The target is a SWIM-type domain-containing protein.

Target sequence: MSNNYFFSVRAAERITSKKVKRVSLWRNGAVLVHFKDGKINTVDPLDFQRDFVDFRQQKSREILLRRITKTLYACKSAVHEKVYSVVVEPDGLRCNCKDWEIQLEEELQRPCCKHCYAVLRDLGCSSLQDYLKMPF

Starting minibinder: SDFLIAIILAMLAWYQEEKGDSEKVKEAAKLFKDFLKSGFKNEEALQKIYNILDDISDDDDDQ

Backbone model:
Amino acid sequence: MSNNYFFSVRAAERITSKKVKRVSLWRNGAVLVHFKDGKINTVDPLDFQRDFVDFRQQKSREILLRRITKTLYACKSAVHEKVYSVVVEPDGLRCNCKDWEIQLEEELQRPCCKHCYAVLRDLGCSSLQDYLKMPF
Amino acid sequence: SDFLIAIILAMLAWYQEEKGDSEKVKEAAKLFKDFLKSGFKNEEALQKIYNILDDISDDDDDQ
């Protein structure tokens, strides 16, 4: 799992409610947050993992869906024109958005973008793990 | 290429309803119908159709 994708400046700003200059990783796995005021604090990497999911779940509520077939959704933000696809497969959900592709490239075990969370909600699931436990 | 077909279907489903007068949408829809009639054989046609549809939106808000 790549630690870099979780540990962004914007994630740190959401977690700490402070303006962040940069985020750096300590060799023991600790995350150092460098604030714009010059202060430096350690932030628990588990907070970044929770933020990663929570933020995408929250953003998923802004996604409009059209179910094209049993396994295909068209997905779009209400304020933007680009349409994405989510394909529902037995082993997970697949999307063509940049976030999903980066999650896959960074070797996250089960990629799940905001479009996937919106589709999961339409399927009656709160998480990808809930979906994977459903009978076929 | 099954995923690329799914992407094109999703885009067409939405764009034909909301942008039905667009010449790009009409062109992409016609090319996709021709692709289907050809028996799904021309991957270059799929990429062309996708490029036409992708060009309709300059919006990159998913970054």

All structures and effects on binding described here are computed, not measured.

Is predicted binding weaker or stronger when the binder carries Phe3Met + Ala6Gly + Glu18Asp? Weaker, so the starting design remains the incumbent. Phe3, on the binder's first helix, lies against the target's Val87, Arg94, Cys95 and Asn96, whereas methionine only grazes Arg94. Gly6 loosens the contact with target Leu72, and Asp18 keeps the salt bridge to target Arg66. Lost packing is the likely cause.

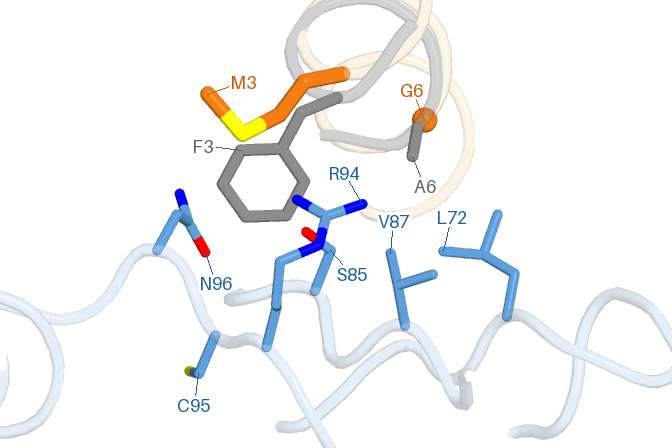
Phe3Met + Ala6Gly near target Leu72, Val87 and Arg94, with old side chains gray, new ones orange and target residues blue. Each close-up shows one of several predicted models, with close polar atoms joined by dashes; the discussion ignores those that don't recur across predictions.

Should we expect Ala6Lys + Ile7Thr + Glu18Asp to leave binding intact, or change it? The prediction is a change for the better, and all three substitutions carry forward. The longer Lys6 reaches target Val87 as well as Leu72. Thr7 stays against target Asn96 and adds packing and a hydrogen bond with Ser85, while Asp18 preserves its salt bridge. The gain plausibly comes from position 6, 7 or both.

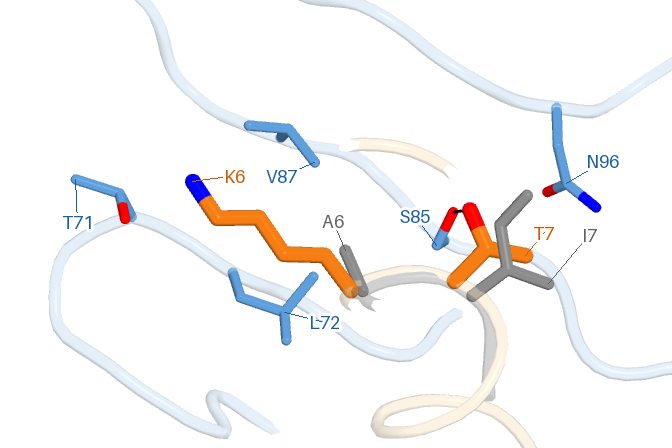
Ala6Lys + Ile7Thr with target Leu72, Ser85, Val87 and Asn96.

Is Phe3Leu + Lys6Tyr good or bad for binding? Neither, by prediction, and the incumbent stays. Of the phenylalanine's target partners, Leu3 keeps only Asn96, while Tyr6 covers the same residues as lysine. New contacts, including a salt bridge from binder Asp2 to target Arg94, may offset the lost packing.

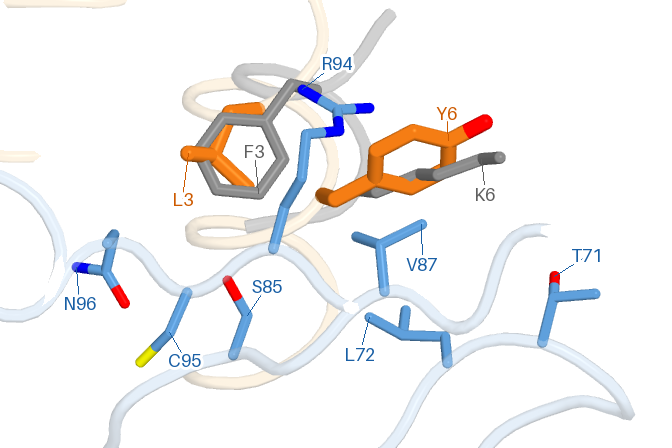
Phe3Leu + Lys6Tyr with target Leu72, Val87, Arg94 and Asn96.

Does Leu9Lys + Met11Phe + Glu17Leu cost any binding? Yes, predicted binding falls. Lys9 gives up the leucine's snug fit against target Ile68 and Leu72, and Leu17 cannot form the salt bridge to target Arg66. Phe11 gains packing against target Val83 and Tyr84, apparently too little to compensate.

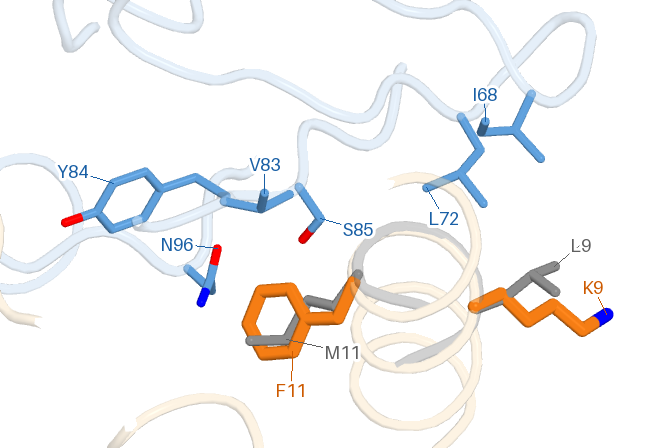
Leu9Lys + Met11Phe with target Ile68, Leu72, Val83 and Tyr84.

Weaker or stronger: the binder with Phe3Asp + Ala10Phe? Far weaker in the prediction, which finds no reliable placement for it. In the incumbent, the small Ala10 sits against target Leu72, Ala74 and Ser85, where a ring probably cannot fit. Asp3 also swaps a broad aromatic contact for a charge, so either substitution could be responsible.

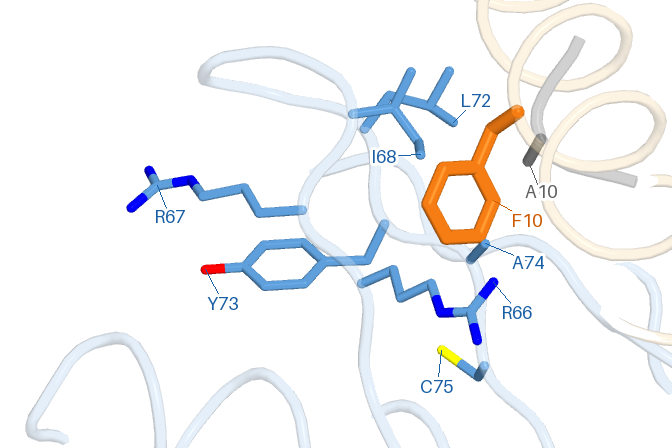
Ala10Phe laid onto the incumbent's pose, near target Ile68, Leu72 and Ala74.

Will Leu9Ile + Glu17Gln leave binding as it is, or alter it? Modelled binding improves, and this becomes the incumbent. Ile9 holds on to target Leu72, though not Ile68. Gln17 replaces the salt bridge to target Arg66 with a hydrogen bond, and binder Asp61 settles against target His80. These modest shifts do not clearly explain the gain.

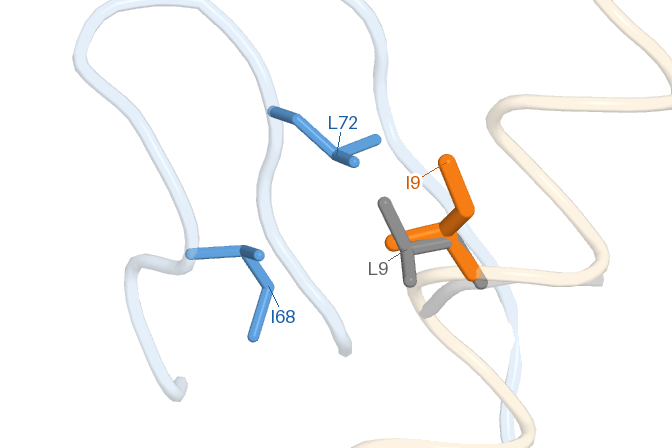
Leu9Ile beside target Ile68 and Leu72.

Good or bad for binding: Tyr15Arg + Ser57Asn? Bad, with a large predicted loss. Arg15 still rests on target Val83, but its hydrogen bond goes to the backbone of Glu81 instead of Val83. In the binder's tail, Asn57 loses the serine's packing against target Glu81 and Lys82. Both substitutions disturb contacts with the same target loop, which may explain the size of the drop.

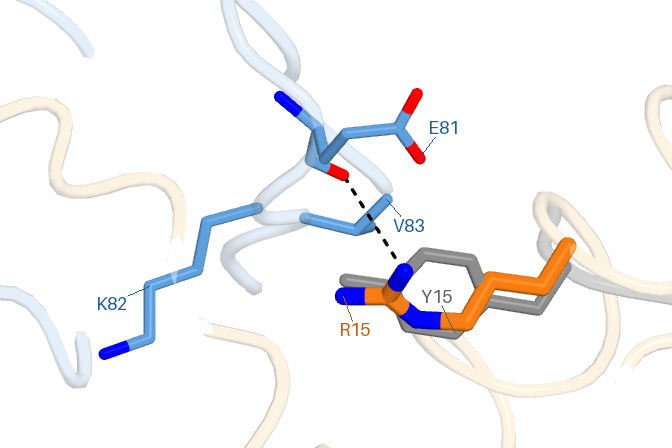
Tyr15Arg with target Glu81, Lys82 and Val83.

Is there a price in binding for Ala13Thr + Asp34Glu + Glu44Lys? Yes, computed binding declines. Thr13 packs more closely against target Ile68 than alanine does, while binder positions 34 and 44 have no lasting target contact before or after. Binder Ala10 slips off target Leu72 and the tail rearranges, but no clear cause emerges.

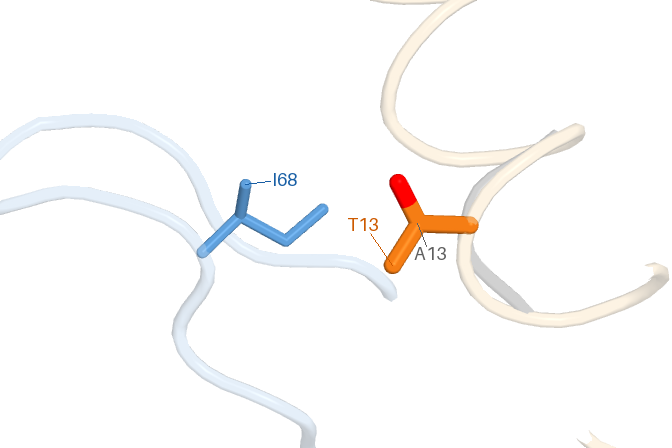
Ala13Thr beside target Ile68.

Does Thr7Gln + Ile9Leu + Asp61Gln make binding weaker or stronger? Much weaker, as modelled. Gln7 keeps target Asn96 but loses the hydrogen bond to Ser85, perhaps because it is too long. Leu9 only brushes target Leu72, and the neutral Gln61 gives up both target His80 and a salt bridge to Lys114. This step cannot separate the three losses.

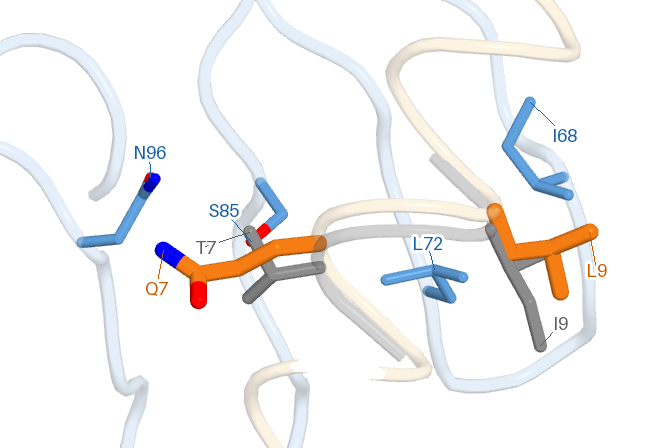
Thr7Gln + Ile9Leu with target Ile68, Leu72, Ser85 and Asn96.

Should we expect binding to hold or shift with Phe40Met + Ser57Ala? It is predicted to shift for the better, and both substitutions join the incumbent. Binder position 40 makes no stable target contact either way, and Ala57 meets target Glu81 and Lys82 just as serine does. Nearby, binder Asp54 and Asp60 gain backbone hydrogen bonds with target Lys82 and Tyr84, respectively, so the benefit may come from a better seated tail.

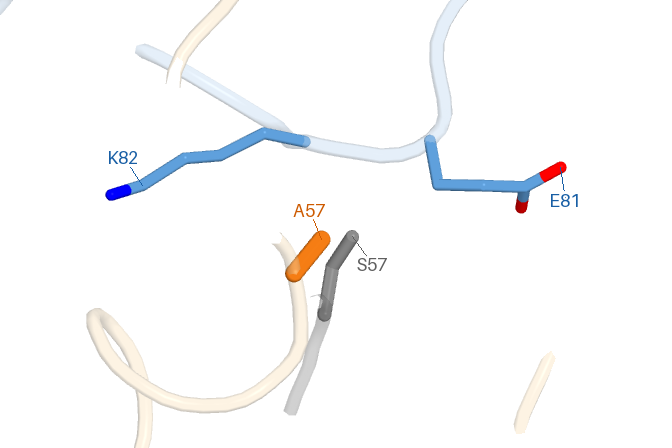
Ser57Ala beside target Glu81 and Lys82.

Is Phe3Gln + Ala10Leu + Gln63Arg helpful or harmful? Very harmful to predicted binding, with no trustworthy pose to inspect. The substitutions remove the Phe3 ring, enlarge Ala10 and replace a glutamine that hydrogen bonds to target Tyr5. Crowding at position 10 is again a suspect, though again position 3 changes with it.

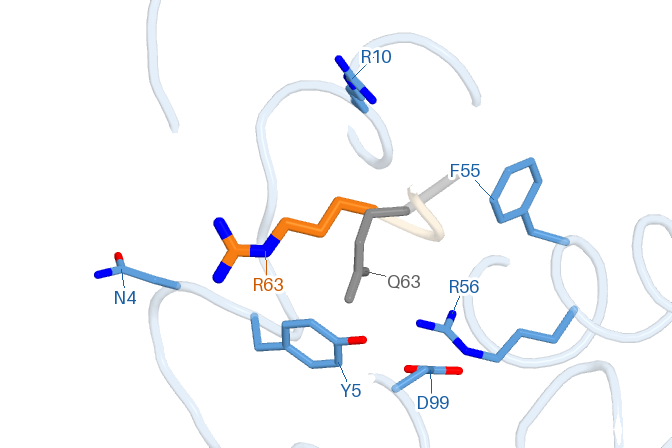
Gln63Arg with target Tyr5, Arg10, Phe55 and Arg56.

Does Gly20Pro + Leu36Glu + Ser38Gln cost us anything? No, predicted binding holds about level, and the incumbent is kept. These positions lie in a binder loop and the second helix, and neither the old nor the new residues engage the target consistently, which probably explains the tolerance.

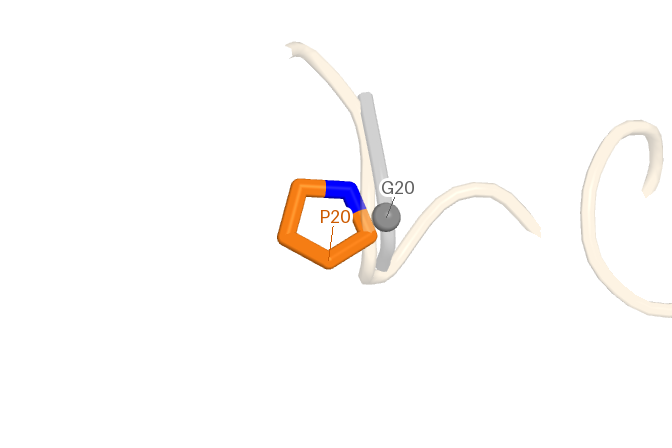
Gly20Pro, with no target residue close enough to draw.

Stronger or weaker: the binder with Ala10Asn + Asp54Ser? Far weaker by prediction, and its position on the target becomes uncertain. Ser54 lacks the charge behind the aspartate's salt bridge to target Lys82, and Asn10 brings a larger, polar group to a close contact. Aromatic, aliphatic and polar replacements for Ala10 all accompany large losses, suggesting a size limit, although none is tested alone.

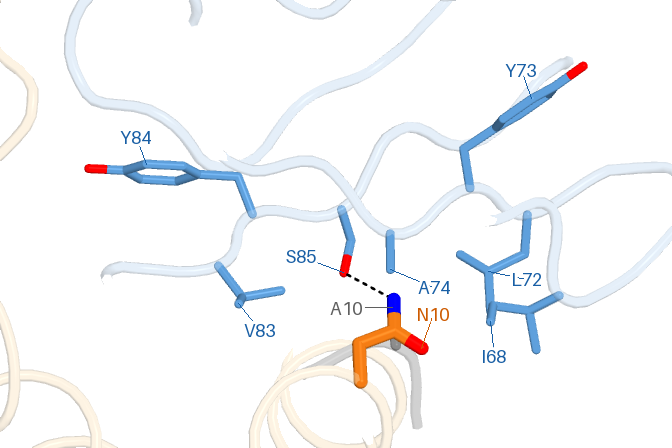
Ala10Asn with target Leu72, Ala74 and Ser85.

Would Thr7Ala + Tyr15Ile + Ala57Asp preserve binding, or change it? Computed binding changes sharply for the worse. Ala7 and Ile15 lack the hydroxyls that hydrogen bond to target Ser85 and the Val83 backbone, although Ile15 still leans on Val83. Asp57 loses the close fit against target Glu81 and Lys82, possibly through its size or repulsion from the glutamate.

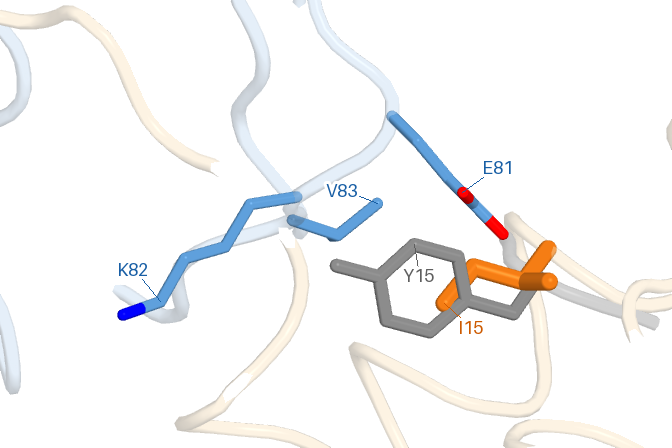
Tyr15Ile with target Glu81, Lys82 and Val83.

Is Trp14Gly + Asp60Val good for binding, or bad? Bad, by a wide predicted margin. Trp14 spreads across target Leu64, Leu65, Arg66, Ala74, Cys75, Lys76 and Val83, a surface glycine cannot cover. Val60 forfeits the salt bridge to target Lys114 and the backbone hydrogen bond with Tyr84. Both losses probably matter.

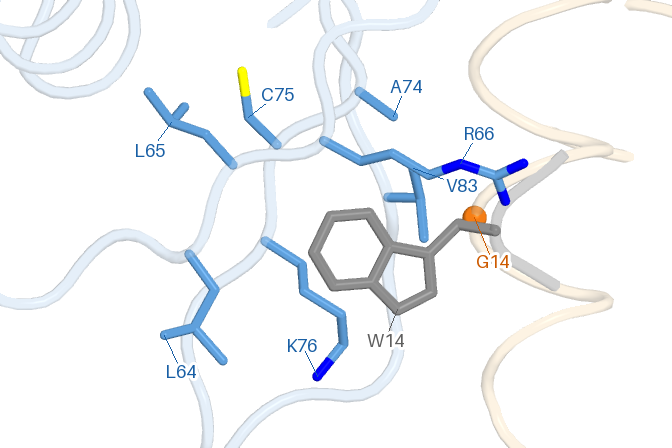
Trp14Gly with target Leu64, Arg66, Ala74, Lys76 and Val83.

Do we give up any binding with Gln17Glu + Asp59Trp? Yes, binding is predicted to weaken. Glu17 restores the salt bridge to target Arg66, but Trp59 loses one to target Lys82, along with packing against Lys98. Binder Tyr50 also loses its hydrogen bond to target Asn96. The bulky tryptophan may unsettle the tail, though glutamate may also suit position 17 less well.

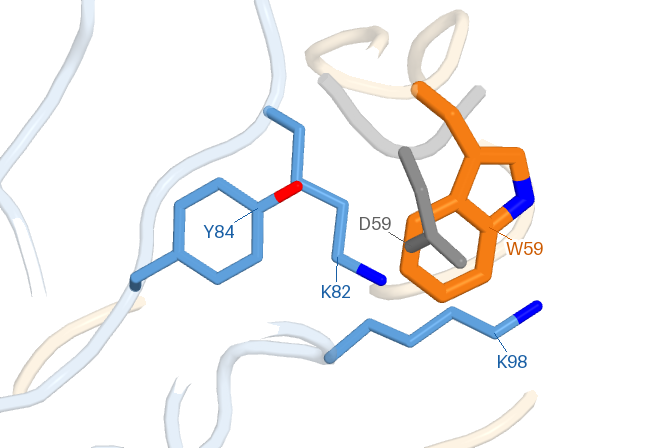
Asp59Trp with target Lys82, Tyr84 and Lys98.

The best design overall carries Ala6Lys + Ile7Thr + Leu9Ile + Glu17Gln + Glu18Asp + Phe40Met + Ser57Ala. It is predicted to bind far better than the starting design, with a confidently modelled interface.

Its sequence: SDFLIKTIIAMLAWYQQDKGDSEKVKEAAKLFKDFLKSGMKNEEALQKIYNILDDIADDDDDQ

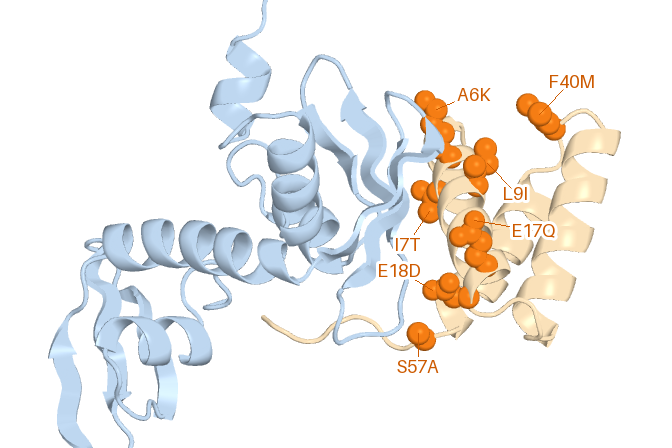
The final complex, with the target pale blue, the binder pale orange and side chains that differ from the start as orange spheres.

The predictions favor a binder whose first helix fits closely against the target's strands, though each preference is inferred from substitutions made in groups. On that helix they favor a large aromatic Trp14, a small Ala10 and a hydrophobic residue at position 9 beside target Leu72. Phe3 and Lys6 cover target Val87, with leucine and tyrosine tolerated as a pair. The favored polar contacts run from binder Thr7 to target Ser85, from binder Tyr15 to the target's Val83 backbone, and from binder Gln17 and Asp18 to target Arg66.

Toward the binder's other end, they favor a small residue at position 57 and aspartates facing target Lys82 and Lys114. They argue against enlarging position 10 or 57, stripping away Trp14, removing the hydroxyl at 7 or 15, or replacing those aspartates with neutral side chains.